# Substitutions in a minibinder against alpha-ribazole phosphatase

The target was alpha-ribazole phosphatase from Aminobacterium, possibly a single domain of the protein. Its site lay mainly along the C-terminal stretch, where short helical segments give way to a loop-like tail. All structures and binding outcomes here came from computation, not experiment.

Target sequence: MALKKQILFIRHGQTDWNNEMRYQGQSDVPLNAEGLEQADRVSLRLAASFEADLIVSSPLLRARRTAEIIAARQSCNVLHVREGLKEIAFGEWEGLSVSEVEARFSEEHSQWRKDPSTLVPRSGESFNEVRQRVAEILDEILKRDEERILVIAHGGSIRTALVELLKVSSSLVWRMRLDNCSISSIHAYRSVMMLSFLNDAMHLYVPREIIQQLPLSS

Starting binder, 70 residues: MDKDEKFFKPKSAYSEEYEKLKDLAALYKYVIKRGKKNDPAVRAKLEQLKEQIREAALEIHEIRKKAESQ

The two are predicted to dock like this:
Amino acid sequence: MALKKQILFIRHGQTDWNNEMRYQGQSDVPLNAEGLEQADRVSLRLAASFEADLIVSSPLLRARRTAEIIAARQSCNVLHVREGLKEIAFGEWEGLSVSEVEARFSEEHSQWRKDPSTLVPRSGESFNEVRQRVAEILDEILKRDEERILVIAHGGSIRTALVELLKVSSSLVWRMRLDNCSISSIHAYRSVMMLSFLNDAMHLYVPREIIQQLPLSS
Amino acid sequence: MDKDEKFFKPKSAYSEEYEKLKDLAALYKYVIKRGKKNDPAVRAKLEQLKEQIREAALEIHEIRKKAESQ
Repeated sequence: MALKKQILFIRHGQTDWNNEMRYQGQSDVPLNAEGLEQADRVSLRLAASFEADLIVSSPLLRARRTAEIIAARQSCNVLHVREGLKEIAFGEWEGLSVSEVEARFSEEHSQWRKDPSTLVPRSGESFNEVRQRVAEILDEILKRDEERILVIAHGGSIRTALVELLKVSSSLVWRMRLDNCSISSIHAYRSVMMLSFLNDAMHLYVPREIIQQLPLSS
Repeated sequence: MDKDEKFFKPKSAYSEEYEKLKDLAALYKYVIKRGKKNDPAVRAKLEQLKEQIREAALEIHEIRKKAESQ
């Protein structure tokens, strides 16, 4: 069966909490200057290489601002905001660095890093809760008529979307590299989902003047 | 299973040129990370790589354009 949809997942641009290696979760941290530059670069790349029919974003500021910058260069510039695409709520870990979480919640953090389904961060979301709300948004997208979709969200929620679409173990969630403003692509066929590429970040490190010449992998 | 659900992608001129582009971009990133910013040899290498990346991207565009016109 022919390709029915192509879904590009874009992780939001950098924030200061990314630089400080802090868990952000649903704390509404804004993009920093580097993050704005990253968003501009991925927007240039997508404007030349991917004409979107549908643009969907998490409501959190760092994702929504990244999506607005992308949408400004698209013919389809209407932004659909969905609560289900928010980052994992990390509860008491939010605002703490990885080192601080390791010091204060060592065993819990170690188990969660191996498989997020085995533990719930205190006052946070279980993996099943995240999976369920992400799956609802994915189901909505898959039932729509649009064929070329951009989804702007977060490291945790995108990884969750990928394991859900590929029907693989939750133990893989933290074993996929996703850089800020990287592009990852799912091709949806009638009966299967294919990860066609993961973590494409060429636009972040080549000279700006050649970004619009960069094709996506096919 | 329907033959149309077969997602094997044989090697093609497009695929070969895209891998070249990826290799050049990776090398550009490597030189940026390792090289001294003020070293003229590093600057010259970066300019060489920039032009090679531009050429590879252009070739991919031409391959796609030919495929679309057929």

The binder faced the target with two helices. Helix 1 ran from the target's tail past Met202 to Tyr205, while helix 2 lay along target Pro207, Glu209, Ile210, Gln213 and Pro215. Every substitution was made in the binder and compared with the parent sequence, meaning the best design up to that point.

## 1. p.Ala25Asp

When introduced into this binder, p.Ala25Asp had essentially no effect on predicted binding. Ala25, on helix 1, had rested against target Met202. Asp25 met target Tyr205 instead, and the binder sat differently, perhaps because a carboxylate suits the nonpolar methionine poorly. The parent was kept.

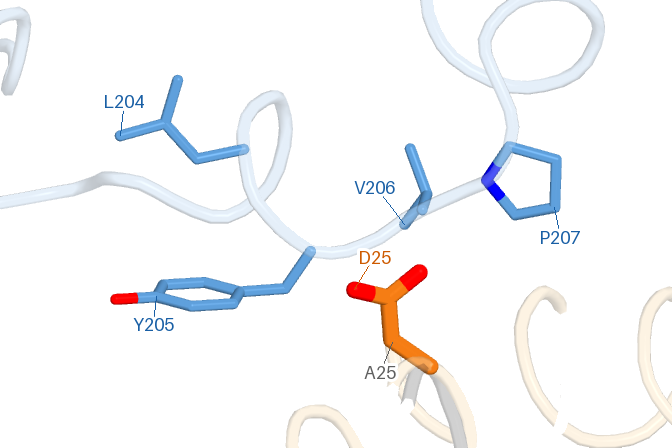
p.Ala25Asp near target Tyr205, with the old binder overlaid on the new pose (old side chain gray, new one orange, target residues blue). Here and below, any dashes link polar atoms that lie close in one sampled model; the text goes by what most predictions agree on, which may be fewer bonds.

## 2. p.Tyr14Trp

p.Tyr14Trp left the predicted hold on the target looser. Tyr14, on helix 1, had hydrogen-bonded to the backbone of target Leu216 and touched Ser218, whereas Trp14 only grazed Pro215. Binder Tyr18 and Leu21 also lost contacts with the tail, although Lys22 reached target Met202. The bulkier ring, lacking a hydroxyl, probably fitted the tail less well.

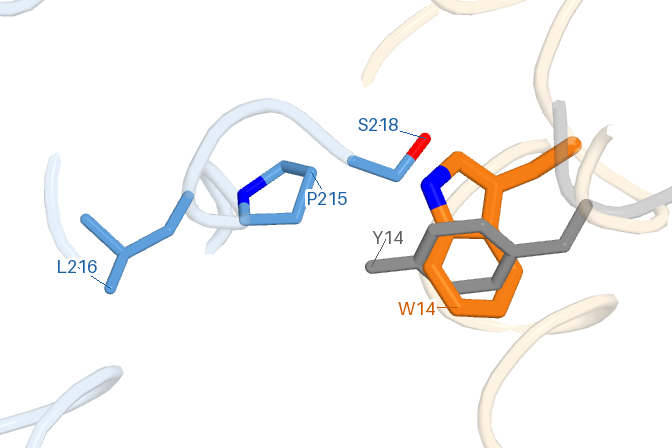
p.Tyr14Trp beside target Pro215, Leu216 and Ser218.

## 3. p.Glu5Pro, p.Phe7Leu and p.Ile53Glu

Applied together, p.Glu5Pro, p.Phe7Leu and p.Ile53Glu yielded a far looser predicted binder, with no reliable placement on the target. Binder loop residues Glu5 and Phe7 had made no steady contact, while Ile53, on helix 2, had leaned on target Ile210. Putting a charge into that hydrophobic pairing was a plausible cause, though it was not isolated.

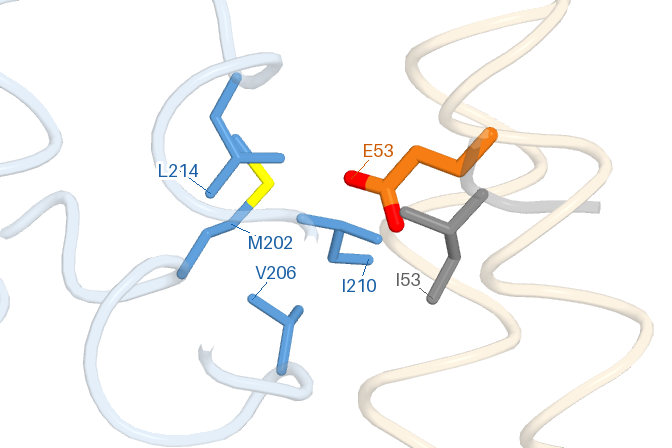
p.Ile53Glu overlaid on the earlier pose, near target Val206, Ile210 and Leu214.

## 4. p.Lys50Met

Honestly, the p.Lys50Met mutant looked like a large step backward in predicted binding. Lys50, on helix 2, had lain against target Pro207 and Ile210 and formed a salt bridge with Glu209. Methionine offers a similar flexible chain without the charge, so the lack of any dependable pose suggested that the salt bridge mattered.

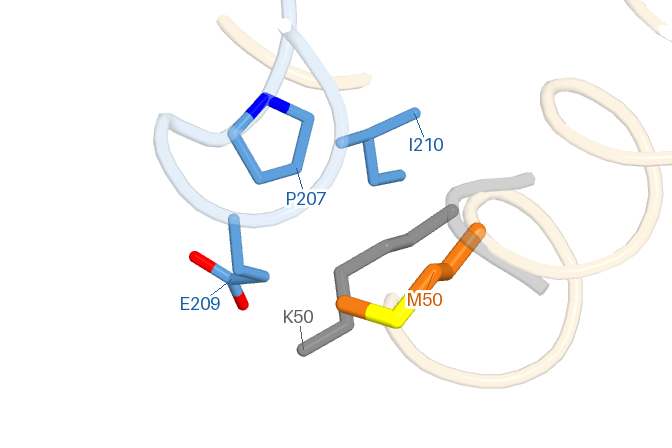
p.Lys50Met with target Pro207, Glu209 and Ile210.

## 5. p.Lys29Ile

Under p.Lys29Ile, predicted affinity moved sharply downward, and the complex could not be modelled with confidence. Lys29, on helix 1, had lain against target Tyr205. Isoleucine, nonpolar and branched near the backbone, may have been unable to meet that ring in the same way.

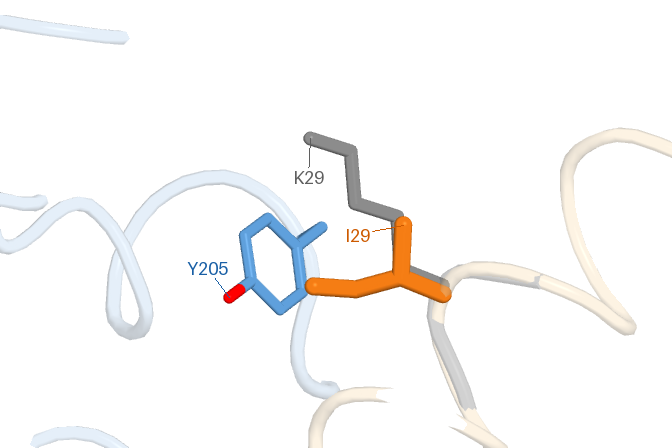
p.Lys29Ile overlaid on the earlier pose, beside target Tyr205.

## 6. p.Ala26Val, p.Tyr28Gln and p.Arg64Gly

With p.Ala26Val, p.Tyr28Gln and p.Arg64Gly applied, contact with the target was predicted to weaken greatly, leaving no trustworthy pose. Binder Ala26 had lacked steady contact and Arg64 had only brushed target Pro215, but Tyr28 had covered target Tyr205, Val206 and Pro207. Losing that aromatic surface was a likely contributor, and glycine may also have destabilized helix 2.

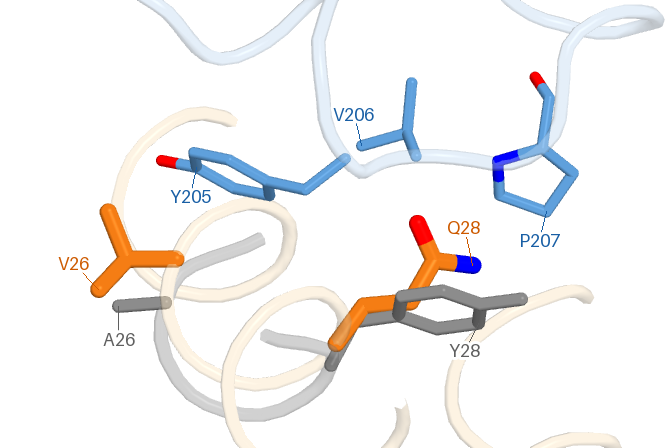
p.Tyr28Gln and p.Ala26Val overlaid on the earlier pose, near target Tyr205, Val206 and Pro207.

## 7. p.Tyr14Glu, p.Ala26Leu and p.His61Lys

When introduced together, p.Tyr14Glu, p.Ala26Leu and p.His61Lys greatly improved predicted binding. Glu14 traded the tyrosine's contacts for a hydrogen bond to target Ser218. Positions 26 and 61 had lacked steady partners, but Leu26 now reached target Tyr205 and Lys61 hydrogen-bonded to the backbone of target Gln213.

Elsewhere, binder Arg64 bonded to the target's Leu216 backbone, Lys22 met Met202, and Lys50 settled against Glu209. Longer side chains at 26 and 61 appeared to widen the interface, although no single substitution could be credited. This mutant became the parent sequence.

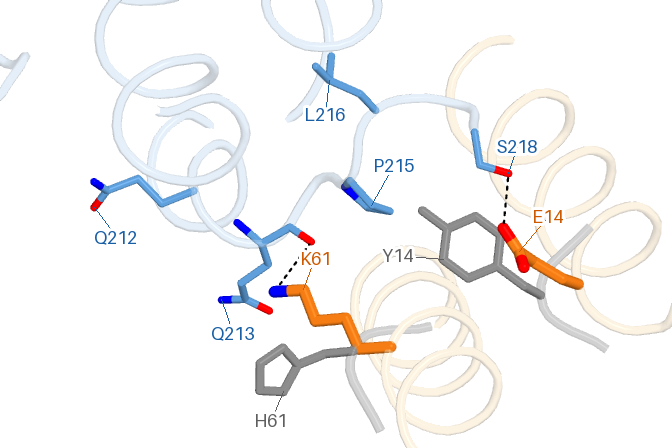
p.Tyr14Glu and p.His61Lys with target Gln213, Pro215, Leu216 and Ser218.

## 8. p.Tyr18Met, p.Lys29His and p.Arg64Gln

p.Tyr18Met, p.Lys29His and p.Arg64Gln left the predicted hold about as it was. Binder Tyr18 had spanned target Met202 and Pro215 through Ser217, with hydrogen bonds to the tail's backbone, whereas Met18 touched only Ser217. His29 stayed against target Tyr205, and Gln64 kept the bond to Leu216 while adding one to Ser218. Gains by binder Glu14, Leu21 and Ile53 may have helped offset the loss. The parent stood.

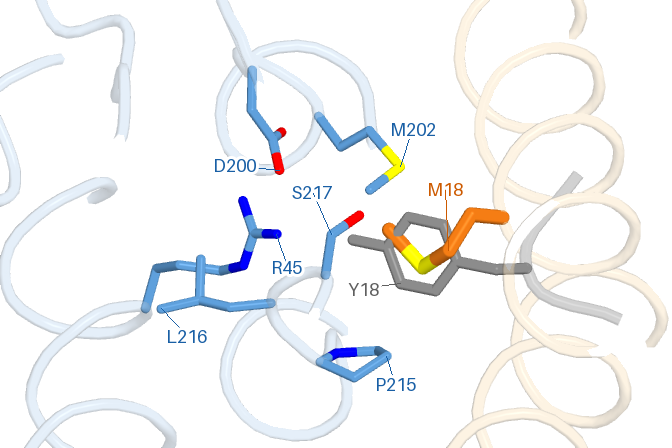
p.Tyr18Met near target Met202, Pro215, Leu216 and Ser217.

## 9. p.Glu14Tyr, p.Tyr18Arg and p.Tyr28Ile

The combination of p.Glu14Tyr, p.Tyr18Arg and p.Tyr28Ile yielded a much looser predicted binder, with no credible pose. It replaced helix 1 residues that had held target Ser218, the rest of the tail, and Val206 and Pro207, respectively. Tyr14 had allowed a pose in the starting design, so suspicion fell more on the loss of the aromatic rings.

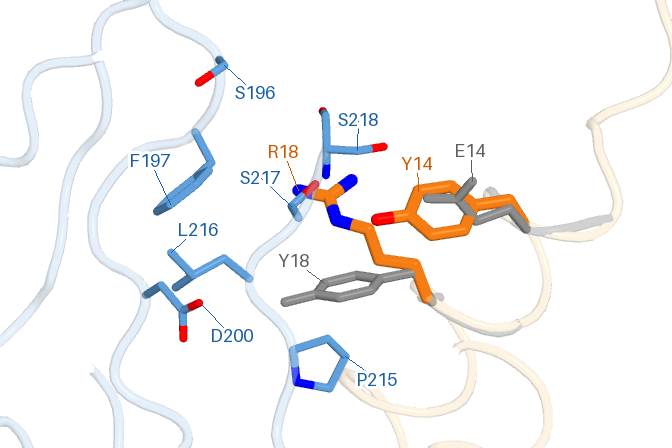
p.Tyr18Arg and p.Glu14Tyr overlaid on the earlier pose, near target Asp200 and Pro215 through Ser218.

## 10. p.Ala25Arg, p.Tyr28Arg and p.Lys50Ser

Frankly, the mutant carrying p.Ala25Arg, p.Tyr28Arg and p.Lys50Ser looked like a major predicted setback, and its placement was uncertain. Arginines replaced binder residues facing nonpolar target Met202, Val206 and Pro207, while a short, neutral serine could not reproduce the salt bridge to Glu209. Any of these changes might have been responsible.

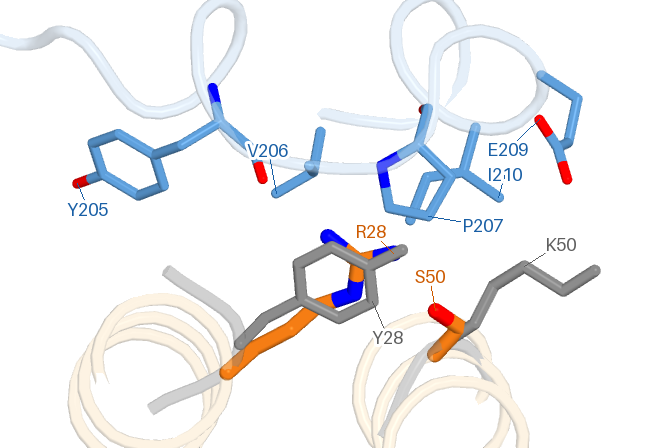
p.Lys50Ser and p.Tyr28Arg overlaid on the earlier pose, near target Val206, Pro207, Glu209 and Ile210.

## 11. p.Leu58Arg

Under p.Leu58Arg, predicted affinity hardly moved. Neither residue at this helix 2 position touched the target steadily, which probably explained the tolerance. Binder Tyr18 gained a hydrogen bond to target Arg45 and Arg54 met Ile210, while Lys50 lay less closely against Glu209. The substitution was not kept.

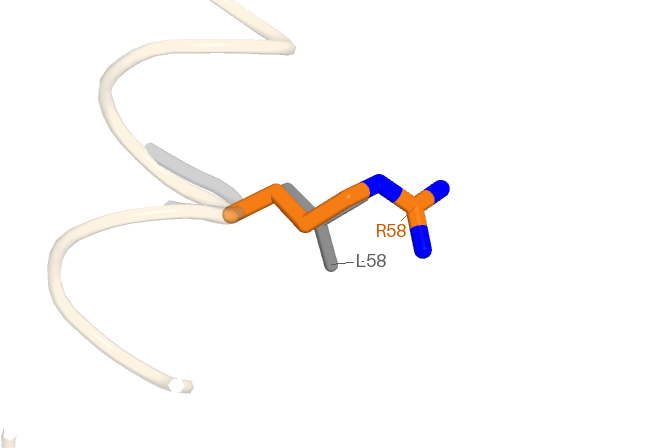
p.Leu58Arg, with no target residue near enough to draw.

## 12. p.Ile32Asp

With p.Ile32Asp applied, the hold on the target was predicted to strengthen. Neither isoleucine nor aspartate at this helix 1 position made steady contact with the target, so the contacts did not explain the gain. The mutant became the new parent sequence.

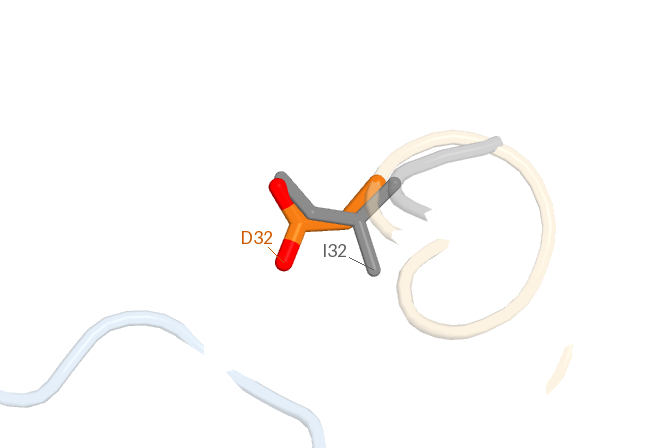
p.Ile32Asp, with no target residue near enough to draw.

## 13. p.Ser15Gln, p.Lys29His and p.Ile60Val

Introduced into this binder, p.Ser15Gln, p.Lys29His and p.Ile60Val had no clear effect on predicted binding. Binder position 15 stayed clear of the target, His29 still met target Tyr205, and the smaller Val60 still met Pro215. Binder Tyr18 gained a hydrogen bond to target Asp200, while Lys22 lost Met202. The substitutions seemed to preserve the existing fit, and the parent was retained.

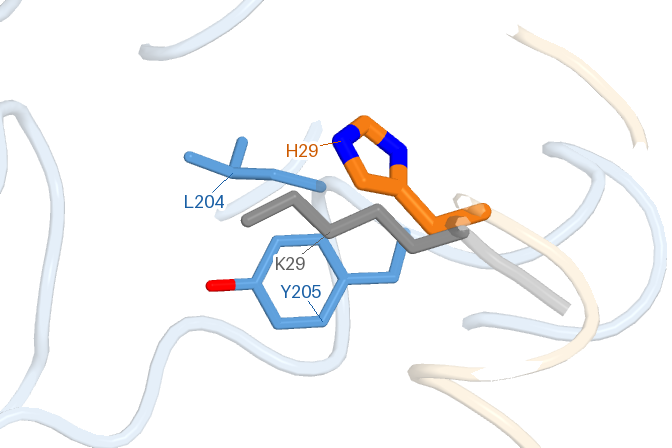
p.Lys29His beside target Leu204 and Tyr205.

## 14. p.Tyr28Arg

p.Tyr28Arg left the predicted hold far looser, without a convincing pose. This time the change at binder position 28 was isolated. Tyrosine had presented a flat ring to target Val206 and Pro207, and flexible, charged arginine was presumably a poor replacement on that nonpolar surface.

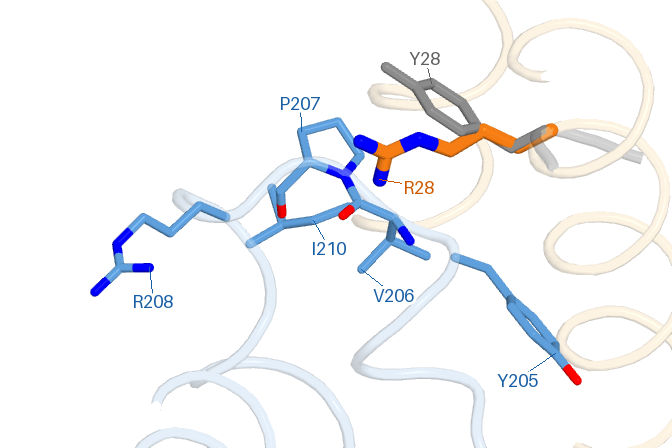
p.Tyr28Arg overlaid on the earlier pose, near target Tyr205, Val206, Pro207 and Arg208.

## 15. p.Glu14Tyr, p.Ala25Asp and p.Lys61Arg

Together, p.Glu14Tyr, p.Ala25Asp and p.Lys61Arg yielded a much weaker predicted binder that could not be placed reliably. The replaced residues had engaged target Ser218, Met202 and the Gln213 backbone, respectively. Asp25 had earlier been tolerated with a change of pose, which might have suited this parent less well, but the cause remained unresolved.

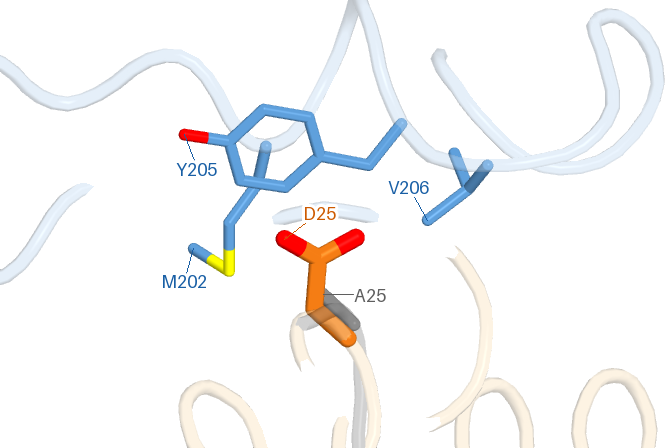
p.Ala25Asp overlaid on the earlier pose, near target Met202, Tyr205 and Val206.

## 16. p.Tyr18Met, p.Lys29His and p.Arg64Gln

Honestly, p.Tyr18Met, p.Lys29His and p.Arg64Gln, now made alongside Asp32, looked like a wash in the predictions. Met18 again retained only target Ser217, also giving up the tyrosine's hydrogen bond to Arg45. His29 held target Tyr205, Gln64 bonded to Leu216 and Ser218, and binder Glu14, Leu21 and Ile53 added contacts. The losses and gains apparently balanced, and the parent stayed.

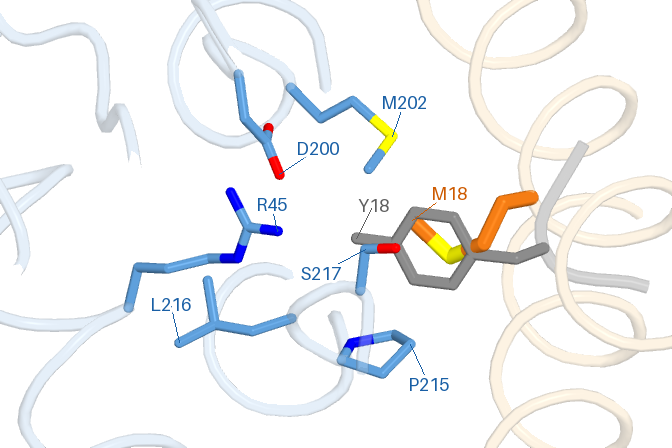
p.Tyr18Met near target Arg45, Met202, Pro215 and Ser217.

## 17. p.Leu21Phe

Under p.Leu21Phe, predicted affinity moved downward. Phe21, on helix 1, kept the leucine's contacts with target Met202 and Pro215 and added Leu214, but binder Lys61 lost its hydrogen bond to the Gln213 backbone. The larger ring may have nudged the tail out of position, costing more than the added contact gave.

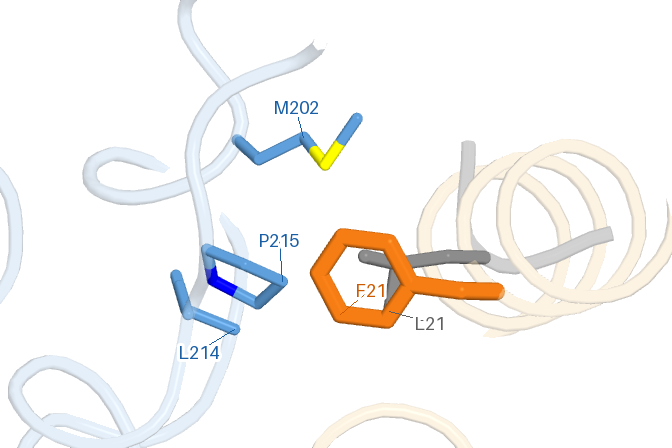
p.Leu21Phe among target Met202, Leu214 and Pro215.

## 18. p.Leu21Phe, p.Tyr28Phe and p.Arg64Leu

With p.Leu21Phe, p.Tyr28Phe and p.Arg64Leu applied, binding was expected to weaken greatly, and no dependable pose emerged. Phe21 alone had been less damaging, so the other substitutions probably contributed. Phe28 lacked the hydroxyl of the tyrosine facing target Val206 and Pro207, and the Leu64 side chain could not hydrogen-bond to target Leu216.

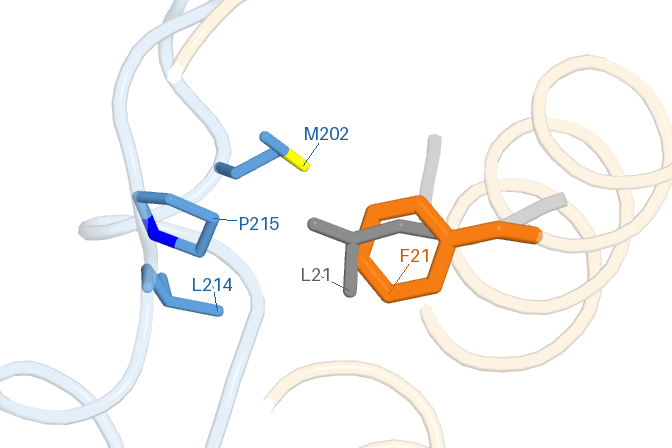
p.Leu21Phe overlaid on the earlier pose, near target Met202, Leu214 and Pro215.

## The final design

The best design was mutant 12, carrying p.Tyr14Glu, p.Ala26Leu, p.Ile32Asp and p.His61Lys. Its interface was modelled with confidence, and its predicted binding was far better than that of the starting binder.

Final sequence: MDKDEKFFKPKSAESEEYEKLKDLALLYKYVDKRGKKNDPAVRAKLEQLKEQIREAALEIKEIRKKAESQ

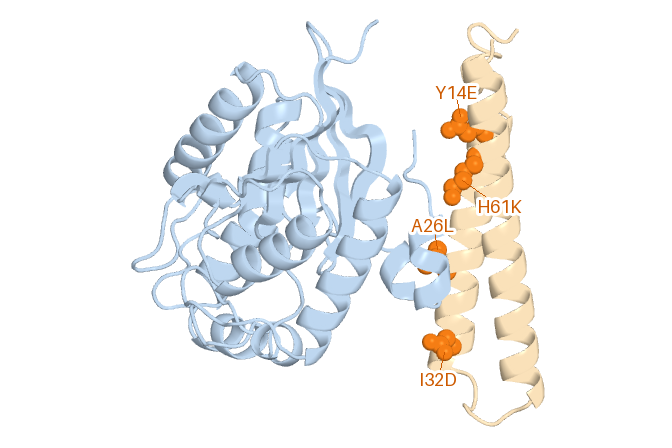
The whole final complex, with the target pale blue, the binder pale orange and the side chains that differ from the start as orange spheres.

## What this target wants from a binder

Around target Tyr205 through Ile210, the predictions favored binder Tyr28 over Val206 and Pro207, a positively charged Lys50 beside Glu209, and hydrophobic Ile53 against Ile210. Lysine or histidine suited binder position 29 beside Tyr205. Target Met202 and Pro215 were best served by modest nonpolar side chains: binder Leu21, Ala25, and isoleucine or valine at 60.

Along the target's Gln213 through Ser218, the predictions favored hydrogen-bonding side chains: binder Glu14, Lys61, and arginine or glutamine at 64. Glu14 and Lys61 were supported only as a set with Leu26. Tyr18 made broad contact there, although methionine was tolerated alongside His29 and Gln64. Asp32 helped for reasons the interface did not reveal.

The predictions argued against extra bulk at binder positions 14 and 21, isoleucine at 29, removing the charge at 50, and replacing Tyr28, most clearly with arginine.